# Nanobody variants against a bacterial lipocalin-like domain-containing protein

Target, a bacterial lipocalin-like domain-containing protein: MEHLVQTKIKPFVGKWSILEMEAWDREYVNMEVPGYFSFNKDGRGSFQFGLVRGEMDCRLENVGGKARIEFSWEGQDELDPVNGRGWAVIEDEELRGRIFLHLGDDSGFRATRS

Starting nanobody: QVQLVETGGGLVQPGGSLRLSCTASGFSISDPLMHWVRQAPGKGLEWLSGITTEEDRQFYADSVKGRFTISRDNAKNTLYLQMNSLQPDDTAVYFCAKFRIGDSPLGFDYWGQGTQVTVSS

Here is the predicted structure of the unmutated complex.
């Protein structure tokens, strides 16, 4: 079980540099650090864009025959606690998905392996 | 009622300087993350600069880094943008904003009308 889960998540593992987000311009995304999503083998991960930092709890799903990583997250927007969810697939060697803030906005994103 | 009022815009020659002011009422300017954004004719909103609540850390878009300086005066409840070396591409309506991500980062809380900056020979 654990080996099969690690094998299926393996394509997502590592750090992905954000190329763009739909809702926020590039310079905001990279305001403090280069924006990123990072996934670990154990199904955890982290991200940052602007001053939004989150820790992810990830699950794998099969959607239309394609592997999709889905996650919930908790974090901060500077000093304010925030949380949400999101998902991503790998398409054309890019990580492509959507992140949602609870009771707030959502944005598509594209990222490339660092 | 929460309001933000931008002033200090005007007509300036290329290479010139302007200082924009943004006076807040209904909240303390020191409590939220504050930003300057602009909208050029026929274009979308462009984020320019932000100043954090703790440590007053300042962030700038590459297009304005080294030319623009964000600051605030808590006693006057006012945010500033010092703009130097202005060029025609800086022509836009300038807005200050408070925002929390999650409400709409591109839909900043615009509480005033903005202030027009025109850079022209």
């Amino acid at each position: 079980m654990e080996h099969l889960v690690q094998t299926k998540i393996k394509p997502f593992v590592g750090k992905w540099s954000i190329l763009e987000m739909e809702a926020w311009d590039r310079e905001y995304v990279n305001m403090e650090v280069p924006g990123y999503f990072s996934f670990n083998k154990d199904g955890r991960g982290s991200f940052q864009f602007g001053l939004v930092r989150g820790e992810m709890d990830c699950r794998l799903e099969n959607v239309g025959g394609k592997a999709r990583i889905e996650f919930s997250w908790e974090g901060q927007d500077e000093l304010d606690p925030v949380n949400g969810r999101g998902w991503a697939v790998i398409e054309d060697e890019e990580l492509r998905g959507r992140i949602f803030l609870h009771l707030g906005d959502d944005s598509g994103f594209r990222a490339t392996r660092s | 009622q929460v309001q933000l009022v931008e002033t200090g815009g005007g007509l300036v020659q290329p290479g010139g300087s302007l200082r924009l002011s943004c006076t807040a009422s209904g909240f303390s300017i020191s409590d939220p993350l504050m930003h300057w954004v602009r909208q050029a004719p026929g274009k979308g909103l462009e984020w320019l600069s932000g100043i954090t609540t703790e440590e007053d850390r300042q962030f700038y878009a590459d297009s304005v880094k080294g030319r623009f300086t964000i600051s605030r005066d808590n006693a006057k409840n006012t945010l500033y943008l010092q703009m130097n070396s202005l060029q025609p591409d800086d022509t836009a309506v300038y807005f200050c904003a408070k925002f929390r991500i999650g409400d709409s980062p591109l839909g900043f809380d615009y509480w005033g009308q903005g202030t027009q900056v025109t850079v022209s020979s």

The site combines hydrophobic target residues (W24, Y28, M31, L51, V52, L101) with many acidic ones (D25, E27, E32, D77, E78, D80, D105). The starting nanobody meets it with all three complementarity-determining regions (CDRs) and part of its framework.

All structures and binding changes described here are computational predictions, not laboratory measurements. Numbering is sequential along each chain rather than by an antibody scheme, and residues not labelled as the target's belong to the nanobody.

## Candidate 1: F59L/F99M

F59 in CDR2 rests against target M31 and E32, and F99 in CDR3 against target Y28. According to the prediction, the F59L/F99M variant binds far worse than the starting design, which is retained. No reliable bound arrangement emerges. Removing two aromatic rings may cost packing surface, but this pair alone cannot show which matters.

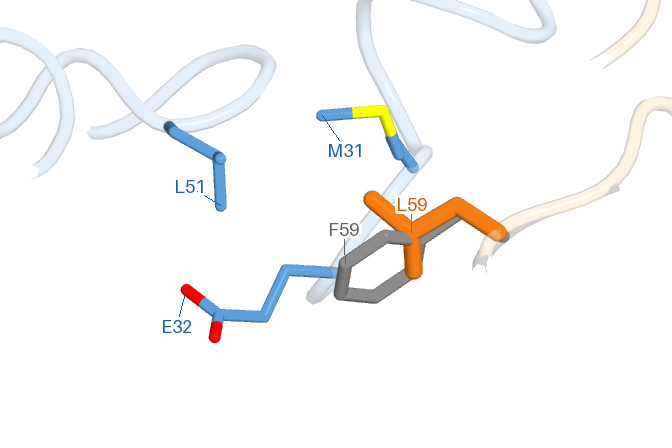
F59L overlaid on the earlier pose near target M31, E32 and L51, with the old side chain gray, the new one orange and target residues blue. Here and below, any dashes link polar atoms that lie close in one sampled model; the text follows the consensus of the predictions, so the two can differ.

## Candidate 2: F59L/G102Q

F59L is now paired with a mutation of G102 in CDR3, which shares a backbone-to-backbone hydrogen bond with target D105. This nanobody is predicted to bind far more loosely and is dropped. Its position on the target is uncertain. Glutamine may restrict a loop shape that glycine allows, although F59L could also account for the loss.

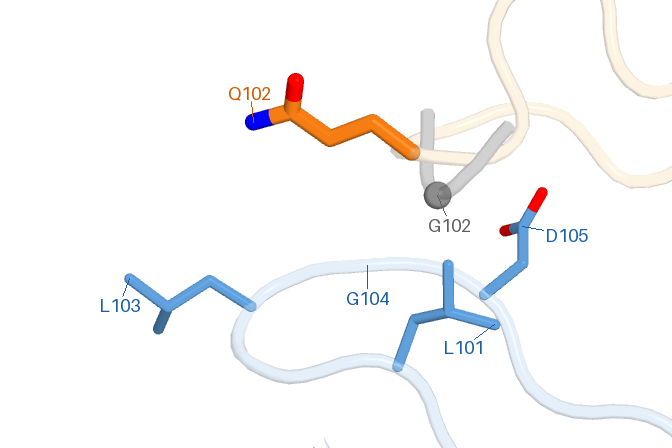
G102Q overlaid on the earlier pose near target L101, L103, G104 and D105.

## Candidate 3: P32H

P32 in CDR1 has no consistent contact with the target. With P32H, the nanobody is expected to be a far poorer binder, so proline stays. The complex is too uncertain to interpret, and no lost contact explains the result. Histidine may disturb the loop while finding no partner in this setting.

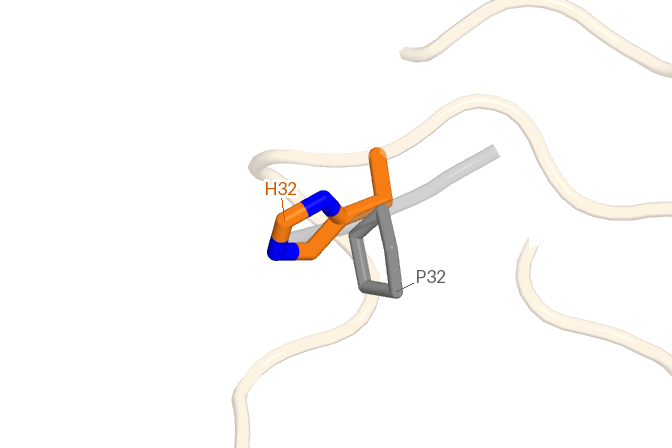
P32H, with no target residue close enough to be drawn.

## Candidate 4: R57T/R100K

R57 in CDR2 forms a salt bridge with target E32, and R100 in CDR3 forms one with target D80. The computed consequence of R57T/R100K is a large loss of binding, and both arginines stay. No dependable pose is found. Threonine removes one charge and lysine changes the reach of the other, so either bridge may suffer.

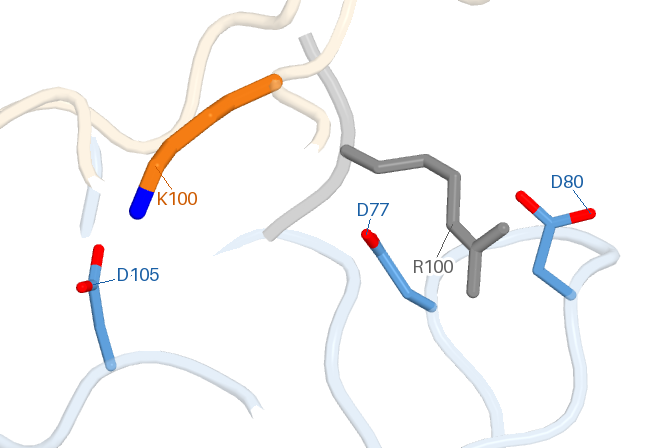
R100K overlaid on the earlier pose near target D77, D80 and D105.

## Candidate 5: F59L/S104V

F59 lies against target M31 and E32, while S104 in CDR3 has a backbone hydrogen bond to target D105. The F59L/S104V variant shows far poorer predicted binding and is set aside. It cannot be placed reliably. F59L has now fared badly with three different partners, which casts suspicion on it without isolating it.

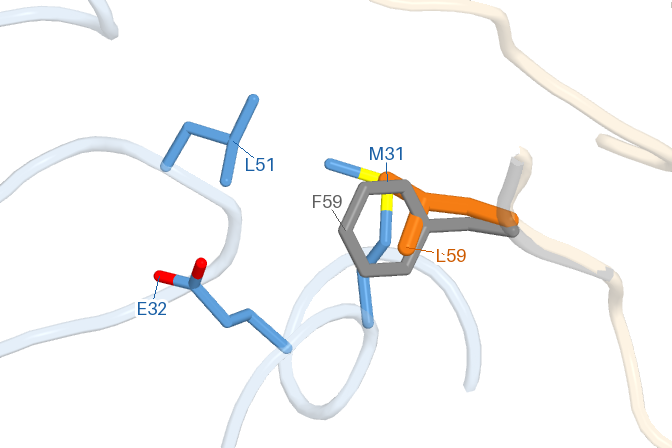
F59L overlaid on the earlier pose near target M31, E32 and L51.

## Candidate 6: I101W/L106F

In CDR3, I101 nestles among target W24, Y28, F49, V52, D77 and L101, with a backbone hydrogen bond to that aspartate. L106 only grazes target A23 and W24. The prediction has I101W/L106F binding far worse, so the starting design stands. No trustworthy complex results. Tryptophan may be too bulky for so enclosed a position, though the phenylalanine could contribute.

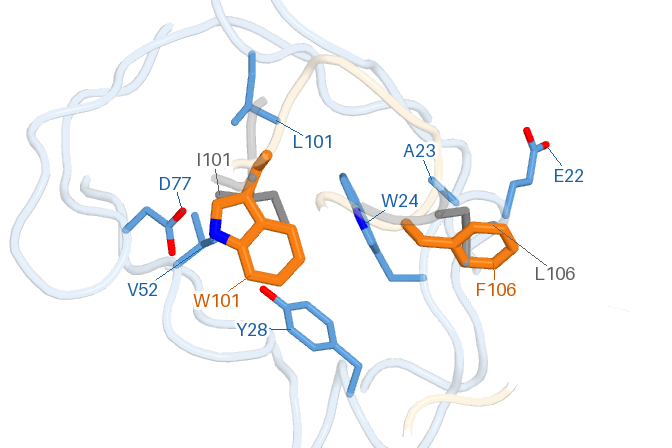
I101W and L106F overlaid on the earlier pose near target A23, W24, Y28, V52, D77 and L101.

## Candidate 7: F99M

F99, which leans on target Y28, is mutated alone. Modelled binding is about as tight as before, and the mutation is not kept. M99 also contacts target Y28, so a flexible hydrophobic chain apparently suffices here. This points toward F59L as the main liability in candidate 1.

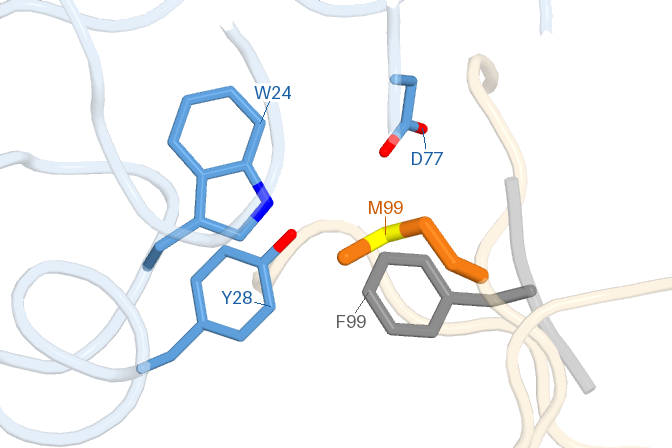
F99M beside target W24, Y28 and D77.

## Candidate 8: F59I/P105F

F59 covers target M31 and E32, whereas P105 in CDR3 merely brushes target A23 and D105. F59I/P105F is expected to make a far poorer binder and is discarded. Its contacts cannot be assigned. Isoleucine, like leucine, may be a poor substitute for the flat ring at 59, but added bulk at 105 is another possible cause.

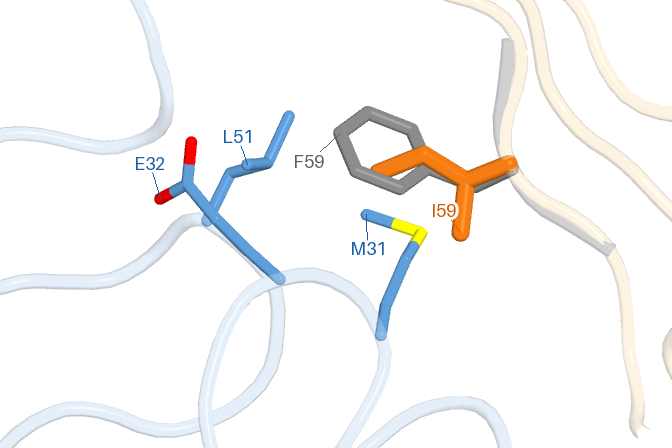
F59I overlaid on the earlier pose near target M31, E32 and L51.

## Candidate 9: D103H/P105I

In CDR3, D103 lightly touches target D105, and P105 skims target A23 and D105. D103H/P105I makes essentially no difference to computed binding and is not adopted. H103 remains in marginal contact with target D105, and I105 just reaches target W24. Both positions seem peripheral enough to accept these substitutions.

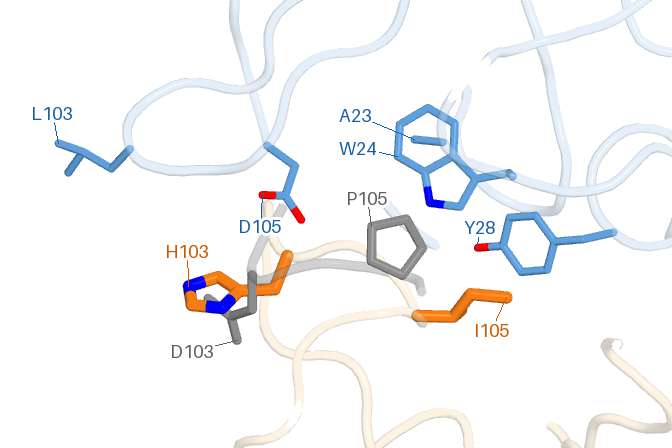
D103H and P105I beside target A23, W24, Y28, L103 and D105.

## Candidate 10: T53V/S104G

T53 in CDR2 sits against target E78 and hydrogen-bonds to it through both side chain and backbone. S104 has its backbone hydrogen bond to target D105. The T53V/S104G variant shows better predicted binding and becomes the best design so far.

V53 keeps the backbone bond and packs against target L79, E54 gains a backbone hydrogen bond to target E78, and G104 only grazes target D105. Valine's nonpolar surface plausibly suits the leucine, and glycine may relax CDR3, but their contributions cannot be separated.

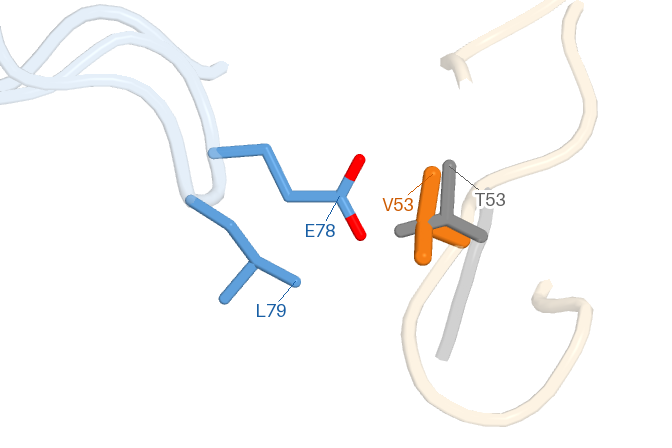
T53V beside target E78 and L79.

## Candidate 11: R57Q/P105V

In the T53V/S104G design, R57 pairs with target E32, and P105 scarcely reaches target D105. According to the prediction, R57Q/P105V binds far worse than that design, which is retained. The variant has no well-defined pose. Because position 105 tolerated the similar isoleucine earlier, loss of the salt bridge is the likelier cause, consistent with candidate 4.

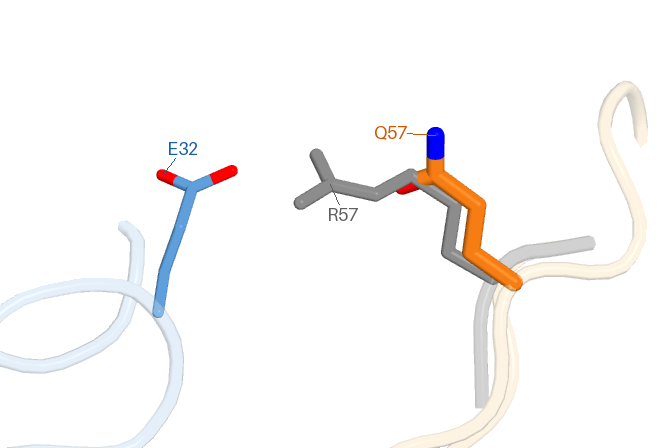
R57Q overlaid on the earlier pose near target E32.

## Candidate 12: R100F/G102Y

R100 now rests against target D80, and G102 retains its backbone bond with target D105. With R100F/G102Y, the nanobody is predicted to bind far more loosely, and neither mutation is kept. No reliable placement is obtained. Two new rings may crowd CDR3, and a positive charge is also lost beside an acidic patch.

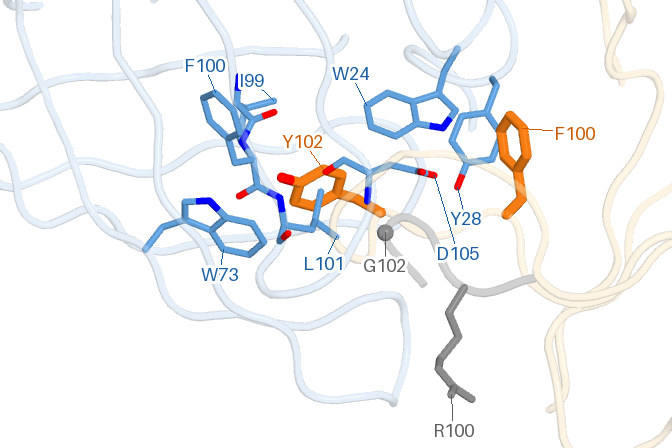
R100F and G102Y overlaid on the earlier pose near target W24, Y28, W73, L101 and D105.

## Candidate 13: P32H

P32 still lacks a steady target contact in the T53V/S104G background. Here P32H is expected to give a far poorer binder than the best design so far and is dropped. The pose is again unresolved, and the contacts offer no explanation.

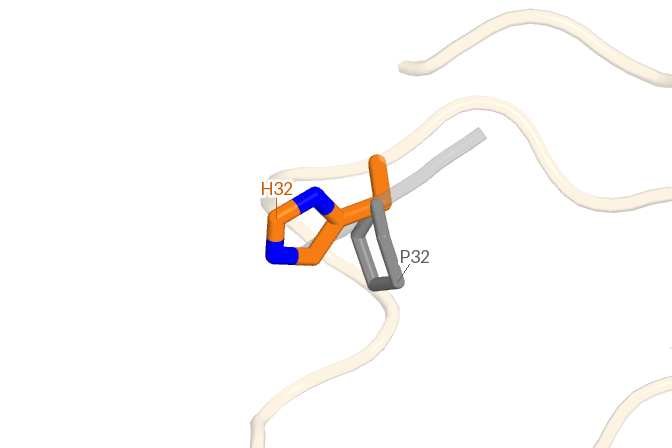
P32H, with no target residue near enough to appear.

## Candidate 14: L33A/D109A

L33 in CDR1 packs against target L51, while D109 in CDR3 has no stable target contact. The computed effect of L33A/D109A on binding is a gain, making this the best design so far.

The nanobody shifts on the target, and A33 only brushes target L51 and E78. H35 gains contact with target Y28 and M31, and T52 with target L51, while I101 leaves target W24, Y28 and V52. A smaller residue at 33 may let the nanobody settle differently, and removing a negative charge may ease repulsion from the acidic site. Neither mutation is tested alone.

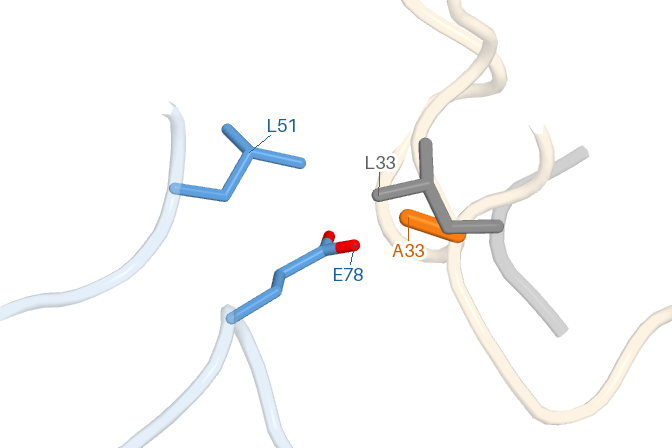
L33A beside target L51 and E78.

## Candidate 15: P32H

With L33A/D109A carried forward, P32 makes glancing contact with target D80. The P32H variant shows better predicted binding and becomes the best design so far. H32 forms a hydrogen bond to target D80, which a proline side chain cannot do. The shifted pose probably brings this partner within reach, which would explain why a mutation that was twice strongly unfavorable now helps.

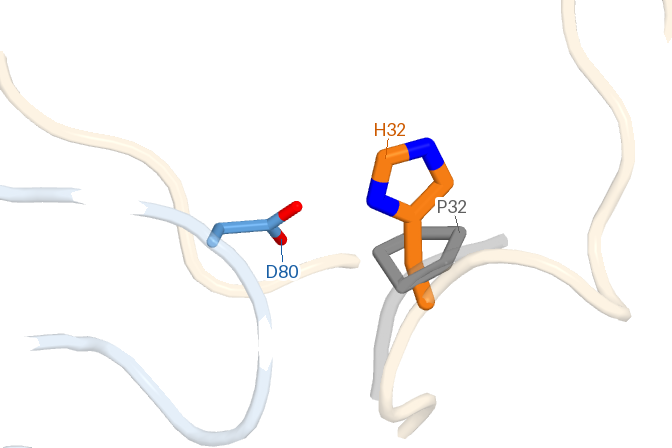
P32H beside target D80.

## Candidate 16: E54N/F59W

E54 in CDR2 lies against target L79 and has a backbone hydrogen bond to target E78, despite their like charges. F59 still covers target M31 and E32. The prediction has E54N/F59W binding worse than the best design so far, so it is not adopted.

N54 has no steady target contact. W59 packs against target M31, E32 and L51 and hydrogen-bonds to the methionine's backbone. A33 gains contact with target E78, but acidic D56 also approaches that glutamate, and T52 loses target L51. The disturbance to CDR2 may outweigh the larger ring's added contacts, though either mutation could be responsible.

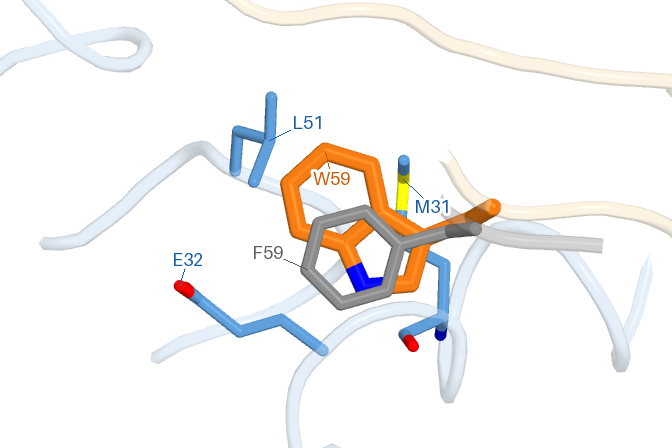
F59W beside target M31, E32 and L51.

## Candidate 17: F99L/P105G

F99 now sits among target W24, Y28, V52, D77 and L101, while P105 just reaches target A23. With F99L/P105G, modelled binding is about the same, and the pair is not kept. L99 only grazes target W24, Y28 and D77, and G105 has no consistent contact. The contacts do not explain why losing this packing costs so little.

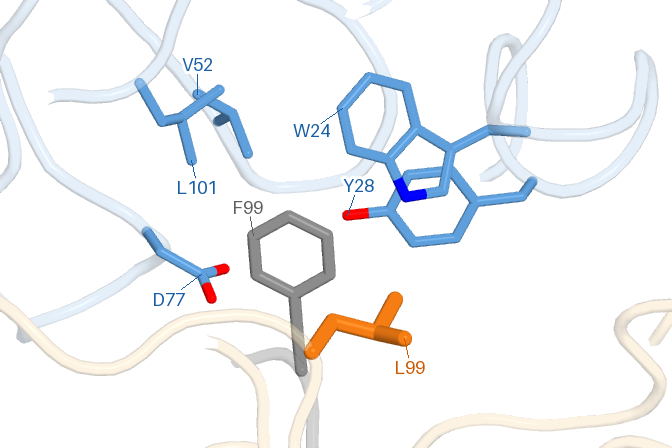
F99L beside target W24, Y28, V52, D77 and L101.

## The resulting design and the target's preferences

The best design overall is candidate 15, which carries P32H/L33A/T53V/S104G/D109A. It is predicted to bind far better than the start, with a confidently modelled interface.

Its sequence: QVQLVETGGGLVQPGGSLRLSCTASGFSISDHAMHWVRQAPGKGLEWLSGITVEEDRQFYADSVKGRFTISRDNAKNTLYLQMNSLQPDDTAVYFCAKFRIGDGPLGFAYWGQGTQVTVSS

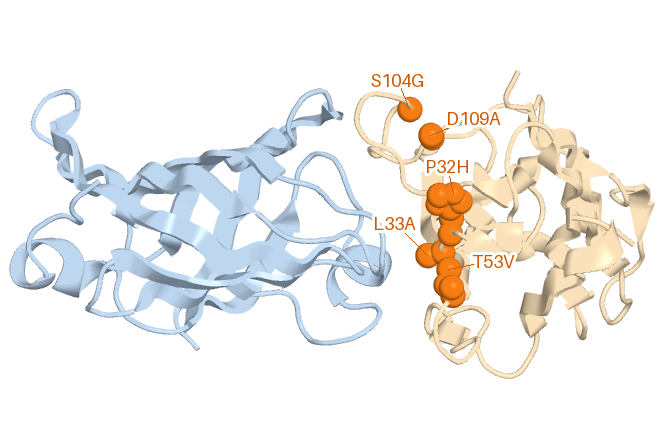
The whole final complex, with the target pale blue, the nanobody pale orange and side chains that differ from the start as orange spheres.

The predictions favor broad nonpolar cover of the target's hydrophobic residues. Framework W47, together with H35, F59 and F108, covers the region of target Y28 and M31. F99 occupies the patch around target W24, and I101 now lies against target L103 and G104. Position 59 appears best served by phenylalanine, whereas 99 accepts methionine or leucine in the backgrounds tried.

For the acidic residues, the predictions favor well-placed polar partners: arginine at 57 for target E32, and histidine at 32 once target D80 is within reach. Backbone hydrogen bonds link V53 and E54 to target E78, W47 to target D25, and D62 to target E27. Valine at 53 and small residues at 33, 104 and 109 are favored, though only as the pairs tested.

The changes to avoid, all inferred from paired mutations, are a neutral residue at 57, leucine or isoleucine at 59, and added bulk at 100 to 102. The predictions also disfavor histidine at 32 where it has no partner, so a side chain's value against this target depends on the pose set by the rest of the binder.